Interviewer: The target is a DUF559 domain-containing protein from Bacteroidota.

Target sequence: MEVDKDNMFLGANALIFRRAEELRNRMTQAEKELWEVLKNKKLGGNKFRRQHPILKFILDFYCHEAKLGIELDGNIHEIPGQEIYDKERTEVLNEFGITIIRFQNDDILNDIERVKLDILKELEK

Starting binder: RKITAESLGLDDDEDVENAVGLLEENPELTAREIVRFVVGDPEGEDVDNFSEEEIREAVRERFEEIRRRR

Computed backbone of the complex, before any changes:
């Protein structure tokens, strides 16, 4: 019974951590803009982490207090088969109590205030 | 100046316990990398100002304190 010591990472291994570090160094503009909203508990006093390793996945942003993951579906979403992978990933994470919400890059770049309200609504549940 | 888990951004006991568990399970990761992910703030650069040994010692001392409270 090792759940508590792996609580926010759920057994993510070193390879996943190293990949997450690479992603942190290569954030897109949309990721940077959303992080400015989320960092330092600025959105509703909730702590978000970026490029968060969890299981065999990396969430773009994660709030462990609310069990809420956020993903930006930019370039990867347009790859054939991506919708199936996203569904499987969401189903696995939901089994651990983690809710996933998704935004398009254009939502961040063009409608950030709506994105903030949507995230706050999920945090208040 | 003394380094504590709090000065690294590890604000509560759960964060410290997660960091220790990751250090034990992942010997190829540095303490800097692990604390950075547990804290989750890439622009909080406190961990970047310290050596691996300083980080490990701060985490270890806090973990031992948590265990004593039990």
């Amino acid at each position: 019974m090792e759940v508590d010591k792996d609580n926010m990472f759920l057994g993510a291994n070193a390879l996943i951590f190293r990949r997450a570090e690479e992603l942190r160094n290569r954030m897109t503009q949309a990721e940077k803009e959303l992080w400015e909203v989320l960092k330092n508990k600025k959105l509703g006093g909730n702590k978000f982490r970026r490029q968060h390793p969890i299981l065999k996945f990396i969430l773009d942003f994660y709030c462990h207090e609310a069990k809420l993951g956020i993903e930006l579906d930019g370039n990867i979403h347009e790859i054939p088969g991506q919708e199936i992978y996203d569904k499987e990933r969401t189903e696995v994470l939901n089994e651990f109590g983690i809710t996933i919400i998704r935004f398009q890059n254009d939502d961040i770049l063009n409608d950030i205030e709506r994105v903030k309200l949507d995230i706050l609504k999920e945090l208040e549940k | 100046r003394k380094i504590t888990a709090e000065s690294l951004g590890l604000d509560d006991d759960e964060d410290v316990e997660n960091a220790v568990g990751l250090l034990e399970e992942n010997p190829e990761l540095t303490a800097r990398e692990i604390v950075r992910f547990v804290v989750g703030d890439p622009e909080g650069e406190d961990v970047d100002n310290f050596s691996e040994e300083e980080i490990r010692e701060a985490v270890r001392e806090r973990f031992e304190e948590i265990r004593r409270r039990r």

Designer: All structures and binding effects here are computed predictions, with nothing measured experimentally.

Interviewer: What happens with E14Q and E25F, in the binder's first helix?

Designer: Predicted binding is about level with the starting design, which remains our reference. Binder Glu14 hydrogen-bonds to target His64, whereas glutamine only grazes target Asp4. Neither residue at binder position 25 holds a contact. Some contacts with target Ala14 and Arg18 also go, at no evident net cost.

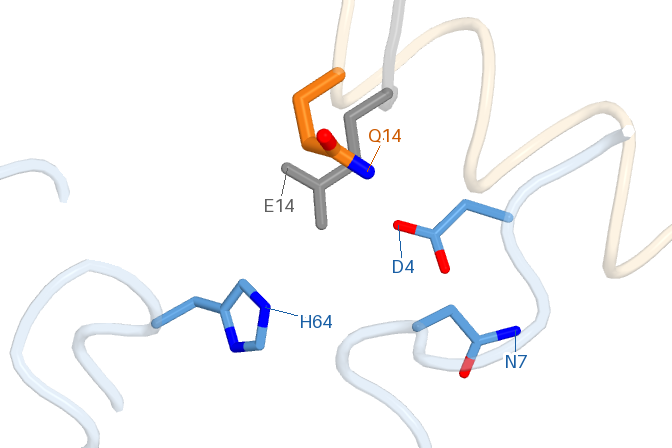
E14Q beside target Asp4, Asn7 and His64, with the old side chain gray, the new one orange and target residues blue. Each close-up shows one of several predicted models, with close polar atoms joined by dashes; some don't hold up in repeat predictions, and the text doesn't count them.

Interviewer: How about L22V in the first helix and F37Y in the second?

Designer: This mutant is predicted to bind much as before. Valine keeps leucine's packing against target Phe9 and Phe17. Tyrosine, like phenylalanine, sits against target Phe9, Phe17, Ala20, Glu21, Arg24 and Pro53. It adds hydrogen bonds to that patch, but the pair brings no clear gain.

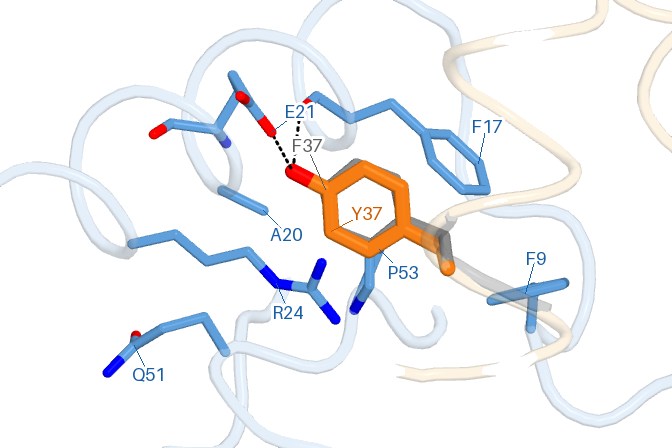
F37Y among target Phe9, Phe17, Ala20, Glu21, Arg24 and Pro53.

Interviewer: And D41V with E43K, in the loop after the second helix?

Designer: Together they are predicted to weaken binding. Binder Asp41 only brushes target Trp35 and Asn40, while binder Glu43 forms a salt bridge with target Lys39. Reversing that charge may cause repulsion, but the mutant has no reliable modelled placement, so its contacts are unknown.

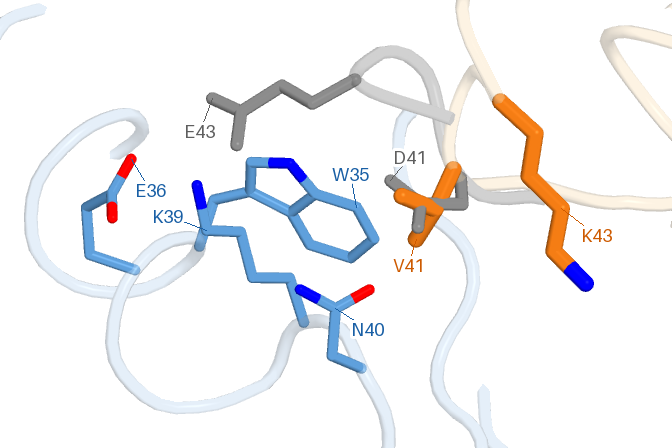
D41V and E43K with target Trp35, Glu36, Lys39 and Asn40.

Interviewer: What do E33D and P42V do?

Designer: They leave predicted binding essentially unchanged. In the second helix, the shorter aspartate loses glutamate's salt bridge to target Arg18 and lies near the similarly charged target Glu21. In the loop, valine gives up proline's packing on target Arg50. The contacts don't explain why this is tolerated.

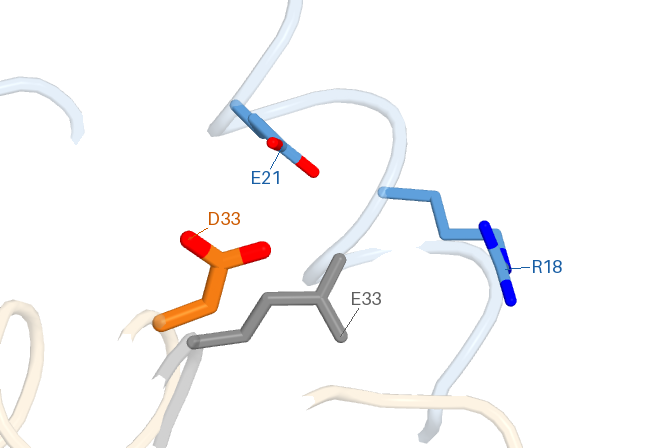
E33D with target Arg18 and Glu21.

Interviewer: What if F37Y comes with L29R?

Designer: That combination is predicted to weaken binding. Binder Leu29, in the loop between the first two helices, rests on target Ala14, Phe17 and Arg18. The mutant cannot be placed confidently. Since tyrosine is tolerated alongside L22V, arginine is the likelier cause, perhaps because it brings positive charge to a hydrophobic contact beside target Arg18.

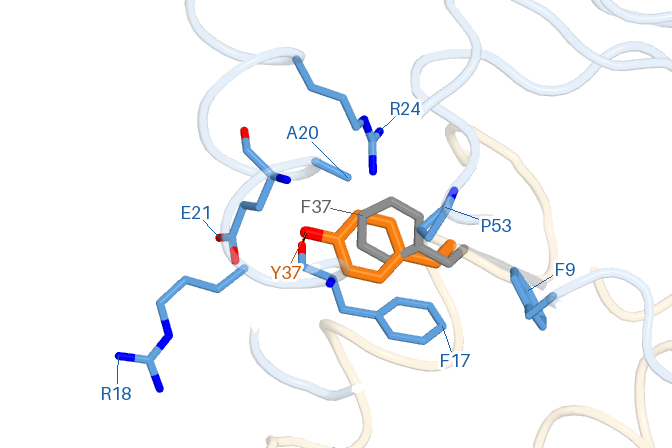
F37Y with target Phe9, Phe17, Arg18, Glu21 and Arg24.

Interviewer: How does R36E with E43V fare?

Designer: Little change in binding is predicted. Binder Arg36, in the second helix, loses its salt bridge to target Glu21; the new glutamate sits near that acid, with its backbone hydrogen-bonding to target Arg24. Valine drops the loop's bridge to target Lys39. Neither bridge appears essential.

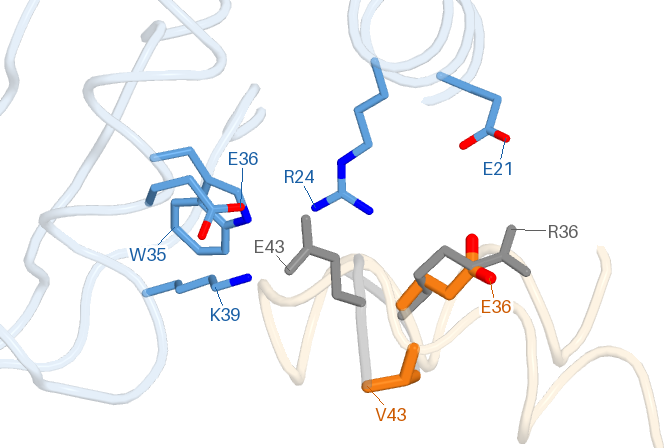
R36E and E43V with target Glu21, Arg24, Trp35, Glu36 and Lys39.

Interviewer: And the loop swaps E28Q and D41L?

Designer: These are predicted to weaken binding, leaving no trustworthy bound arrangement. In the reference, binder Glu28 packs against target Ala14 and bonds through its backbone to target Arg18. Binder Asp41 makes little contact, yet both mutants that make it hydrophobic fare worse. It may need to stay polar, though neither isolates it.

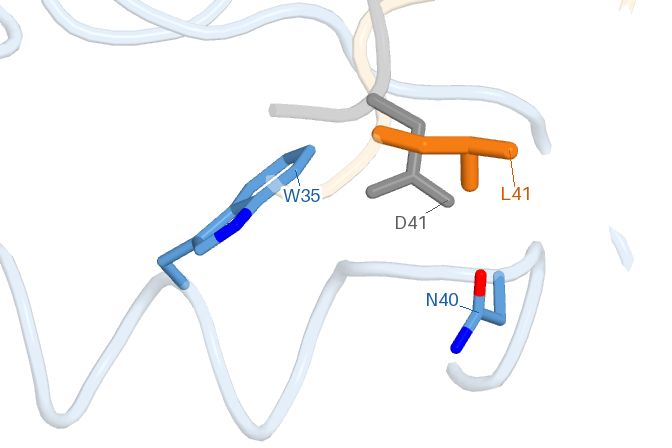
D41L with target Trp35 and Asn40.

Interviewer: What about D15Q with P42W?

Designer: Binding is expected to stay about the same. In the first helix, glutamine reduces aspartate's salt bridge with target Arg49 to a glancing touch. Tryptophan loses proline's contact with target Arg50 and finds no lasting partner, so its bulk adds no steady packing.

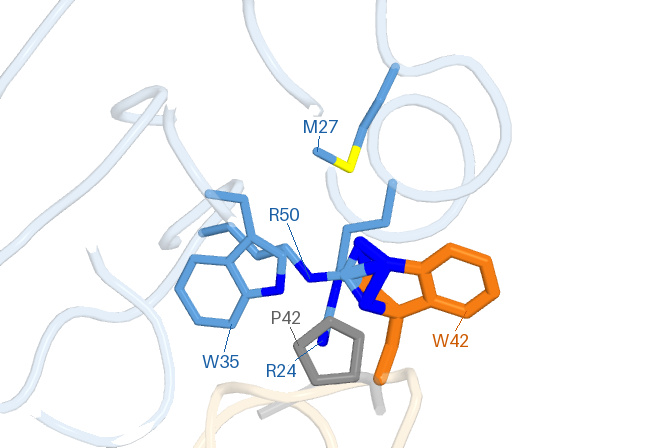
P42W with target Arg24, Met27, Trp35 and Arg50.

Interviewer: What comes of F37K and E43L?

Designer: The pair is predicted to weaken binding, and its position on the target is uncertain. Binder Glu43 has already given way to valine without clear cost, which points toward F37K. A flexible, charged lysine probably cannot replace the ring lying against target Phe9, Phe17 and Pro53.

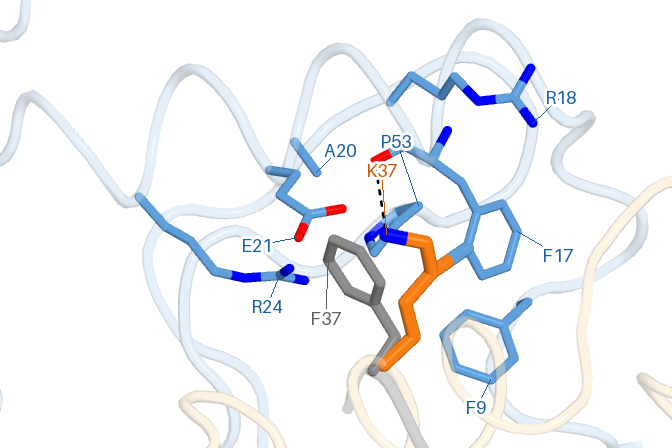
F37K among target Phe9, Phe17, Ala20, Glu21, Arg24 and Pro53.

Interviewer: And E25Q with R36N?

Designer: Predicted binding holds roughly steady. Binder position 25 still has no stable partner. Asparagine loses arginine's bridge to target Glu21, while its backbone bonds to target Arg24. Elsewhere, binder Asp15 gains a bridge to target Lys47 and binder Asn26 loses its bond to target Ala14, so the changes may balance.

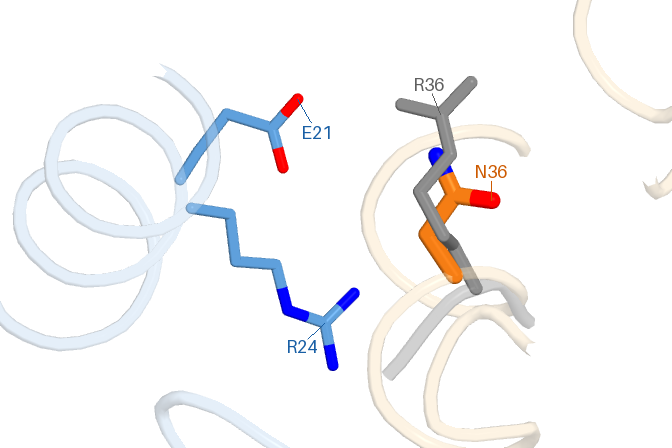
R36N with target Glu21 and Arg24.

Interviewer: How do E25N and V39Q compare with the reference?

Designer: They come out about even in predicted binding. Asparagine finds no steady contact either. Binder position 39, in the second helix, hydrogen-bonds to target Lys47 through its backbone, which probably explains why glutamine serves as well as valine.

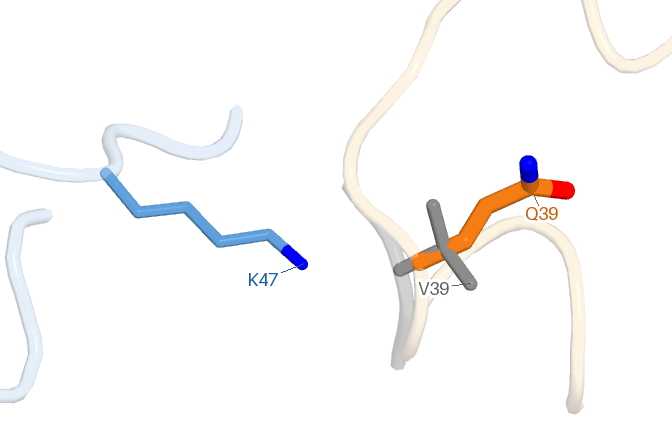
V39Q with target Lys47.

Interviewer: What about pairing E25Q with E33D?

Designer: No real shift in binding is predicted, so the starting design is still the reference. Binder Gln25 remains unengaged, and binder Asp33 again gives up the bridge to target Arg18 and sits near target Glu21. That bridge looks dispensable here.

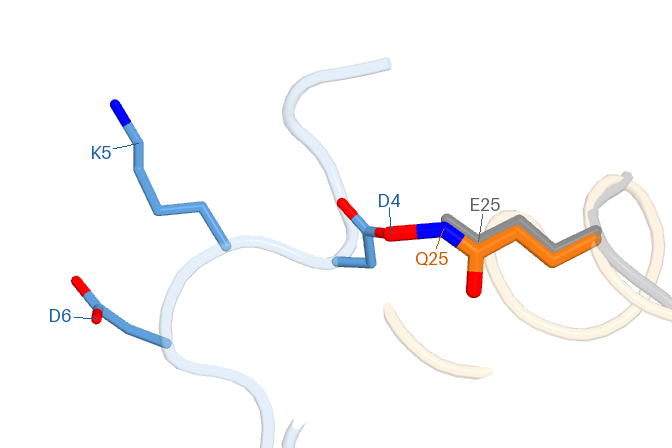
E25Q with target Asp4, Lys5 and Asp6.

Interviewer: And D15Y with N18Q, both in the first helix?

Designer: This mutant is predicted to strengthen binding and becomes the reference. Tyrosine exchanges the salt bridge to target Arg49 for a hydrogen bond and packs against target Met8. The longer glutamine settles against target Asn7 and Met8, which asparagine hardly reaches. Binder Asp41 also gains bridges to target Arg24 and Arg50, while the bond to target His64 goes. Fuller packing may help, but neither swap can be credited alone.

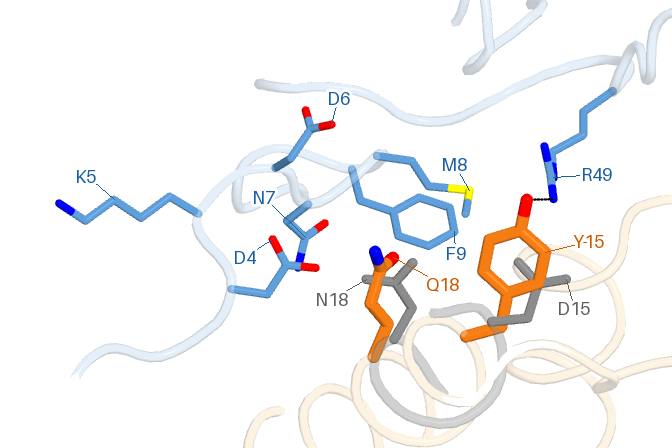
N18Q and D15Y with target Asn7, Met8, Phe9 and Arg49.

Interviewer: From there, what do L22A and E43D do?

Designer: They are predicted to strengthen binding, and both are carried forward. Alanine keeps contact with target Phe9 but loses target Phe17; aspartate loses the packing that glutamate now has on target Asn40. Binder Tyr15 loses its contacts too. Meanwhile, hydrogen bonds appear from binder Gln18, Glu25 and Phe37 to target Asn7, Asp4 and Arg49, respectively. Perhaps the smaller alanine lets the helix settle differently, though the swaps' own contacts don't explain the gain.

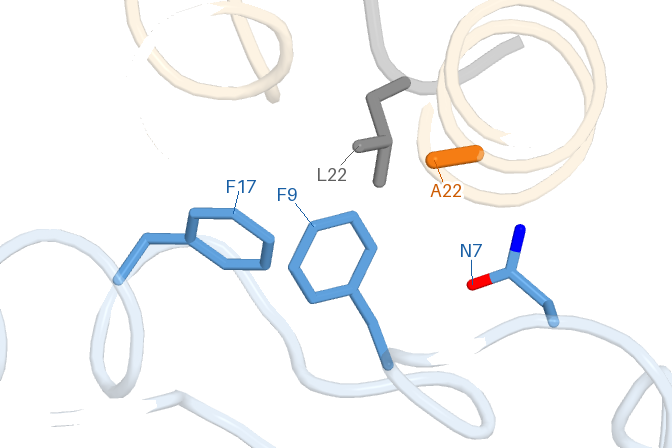
L22A with target Asn7, Phe9 and Phe17.

Interviewer: What happens with E25Q and I34V?

Designer: The two are predicted to strengthen binding, giving a new reference. Binder Gln25 bonds to the backbone of target Glu2 instead of Asp4 and packs on target Gly11. In the second helix, valine, like isoleucine, only skims target Phe9 and Phe17, while neighbouring binder Glu33 gains packing on the latter. A neutral amide may suit this acidic target segment. Earlier E25Q mutants show no gain, so any benefit may depend on the intervening swaps or on I34V.

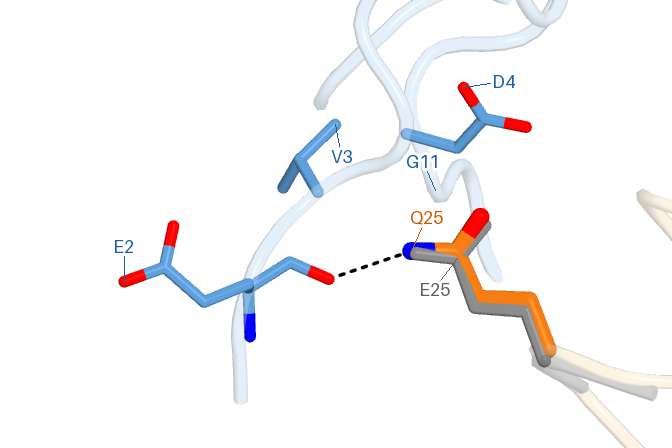
E25Q with target Glu2, Val3, Asp4 and Gly11.

Interviewer: And E28M with F37M?

Designer: These swaps are predicted to weaken binding and are not kept. Binder Met28 loses the backbone bond to target Arg18 and scarcely meets target Ala14. Binder Met37 reaches the same residues as phenylalanine, but may fit less snugly than a flat ring. Either swap could be responsible.

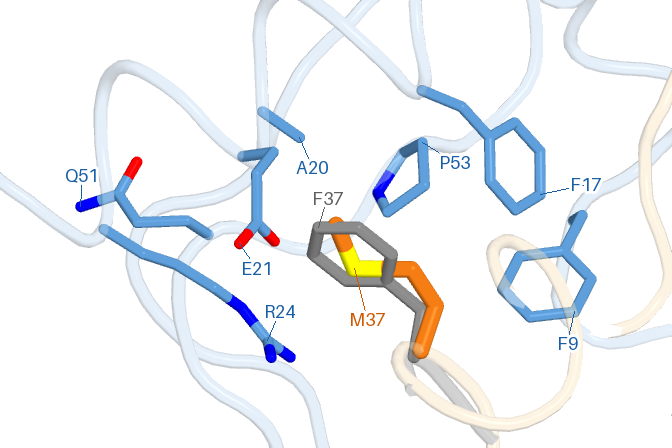
F37M among target Phe9, Phe17, Ala20, Glu21, Arg24 and Pro53.

Interviewer: Which design is best overall?

Designer: The one carrying D15Y, N18Q, L22A, E25Q, I34V and E43D. It is predicted to bind far better than the start, with a confidently modelled interface.

Its sequence: RKITAESLGLDDDEYVEQAVGALEQNPELTAREVVRFVVGDPDGEDVDNFSEEEIREAVRERFEEIRRRR

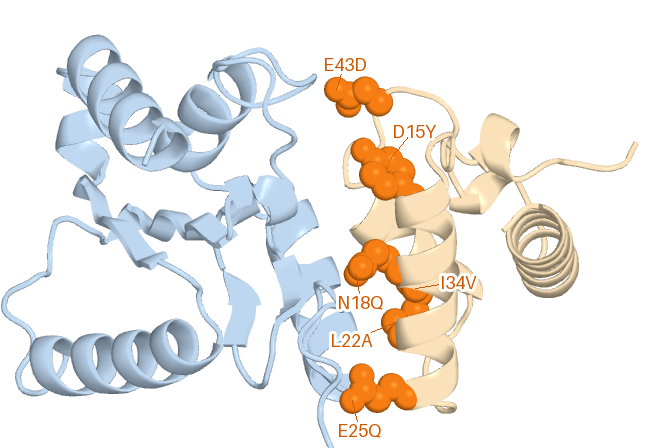
The whole final complex, with the target pale blue, the binder pale orange and side chains that differ from the start as orange spheres.

Interviewer: So what does this target want from a binder?

Designer: The predictions favor a hydrophobic centre: an aromatic ring at binder position 37 against target Phe9, Phe17 and Pro53, leucine at 29 against target Ala14 and Phe17, and small nonpolar residues at 22 and 38 against target Phe9.

Around it, they favor neutral amides at binder positions 18, 25 and 26, hydrogen-bonding to the backbone of the target's N-terminal loop. Binder positions 28, 38 and 39 use their own backbones to reach target Arg18, Arg49 and Lys47. Binder Glu33 and Arg36 pair with target Arg18 and Glu21, although those salt bridges appear replaceable in the starting design.

They disfavor positive charge at binder position 29 or 37, hydrophobic replacements for binder Asp41, and methionines at binder 28 and 37 together. Each caution is an inference from paired swaps.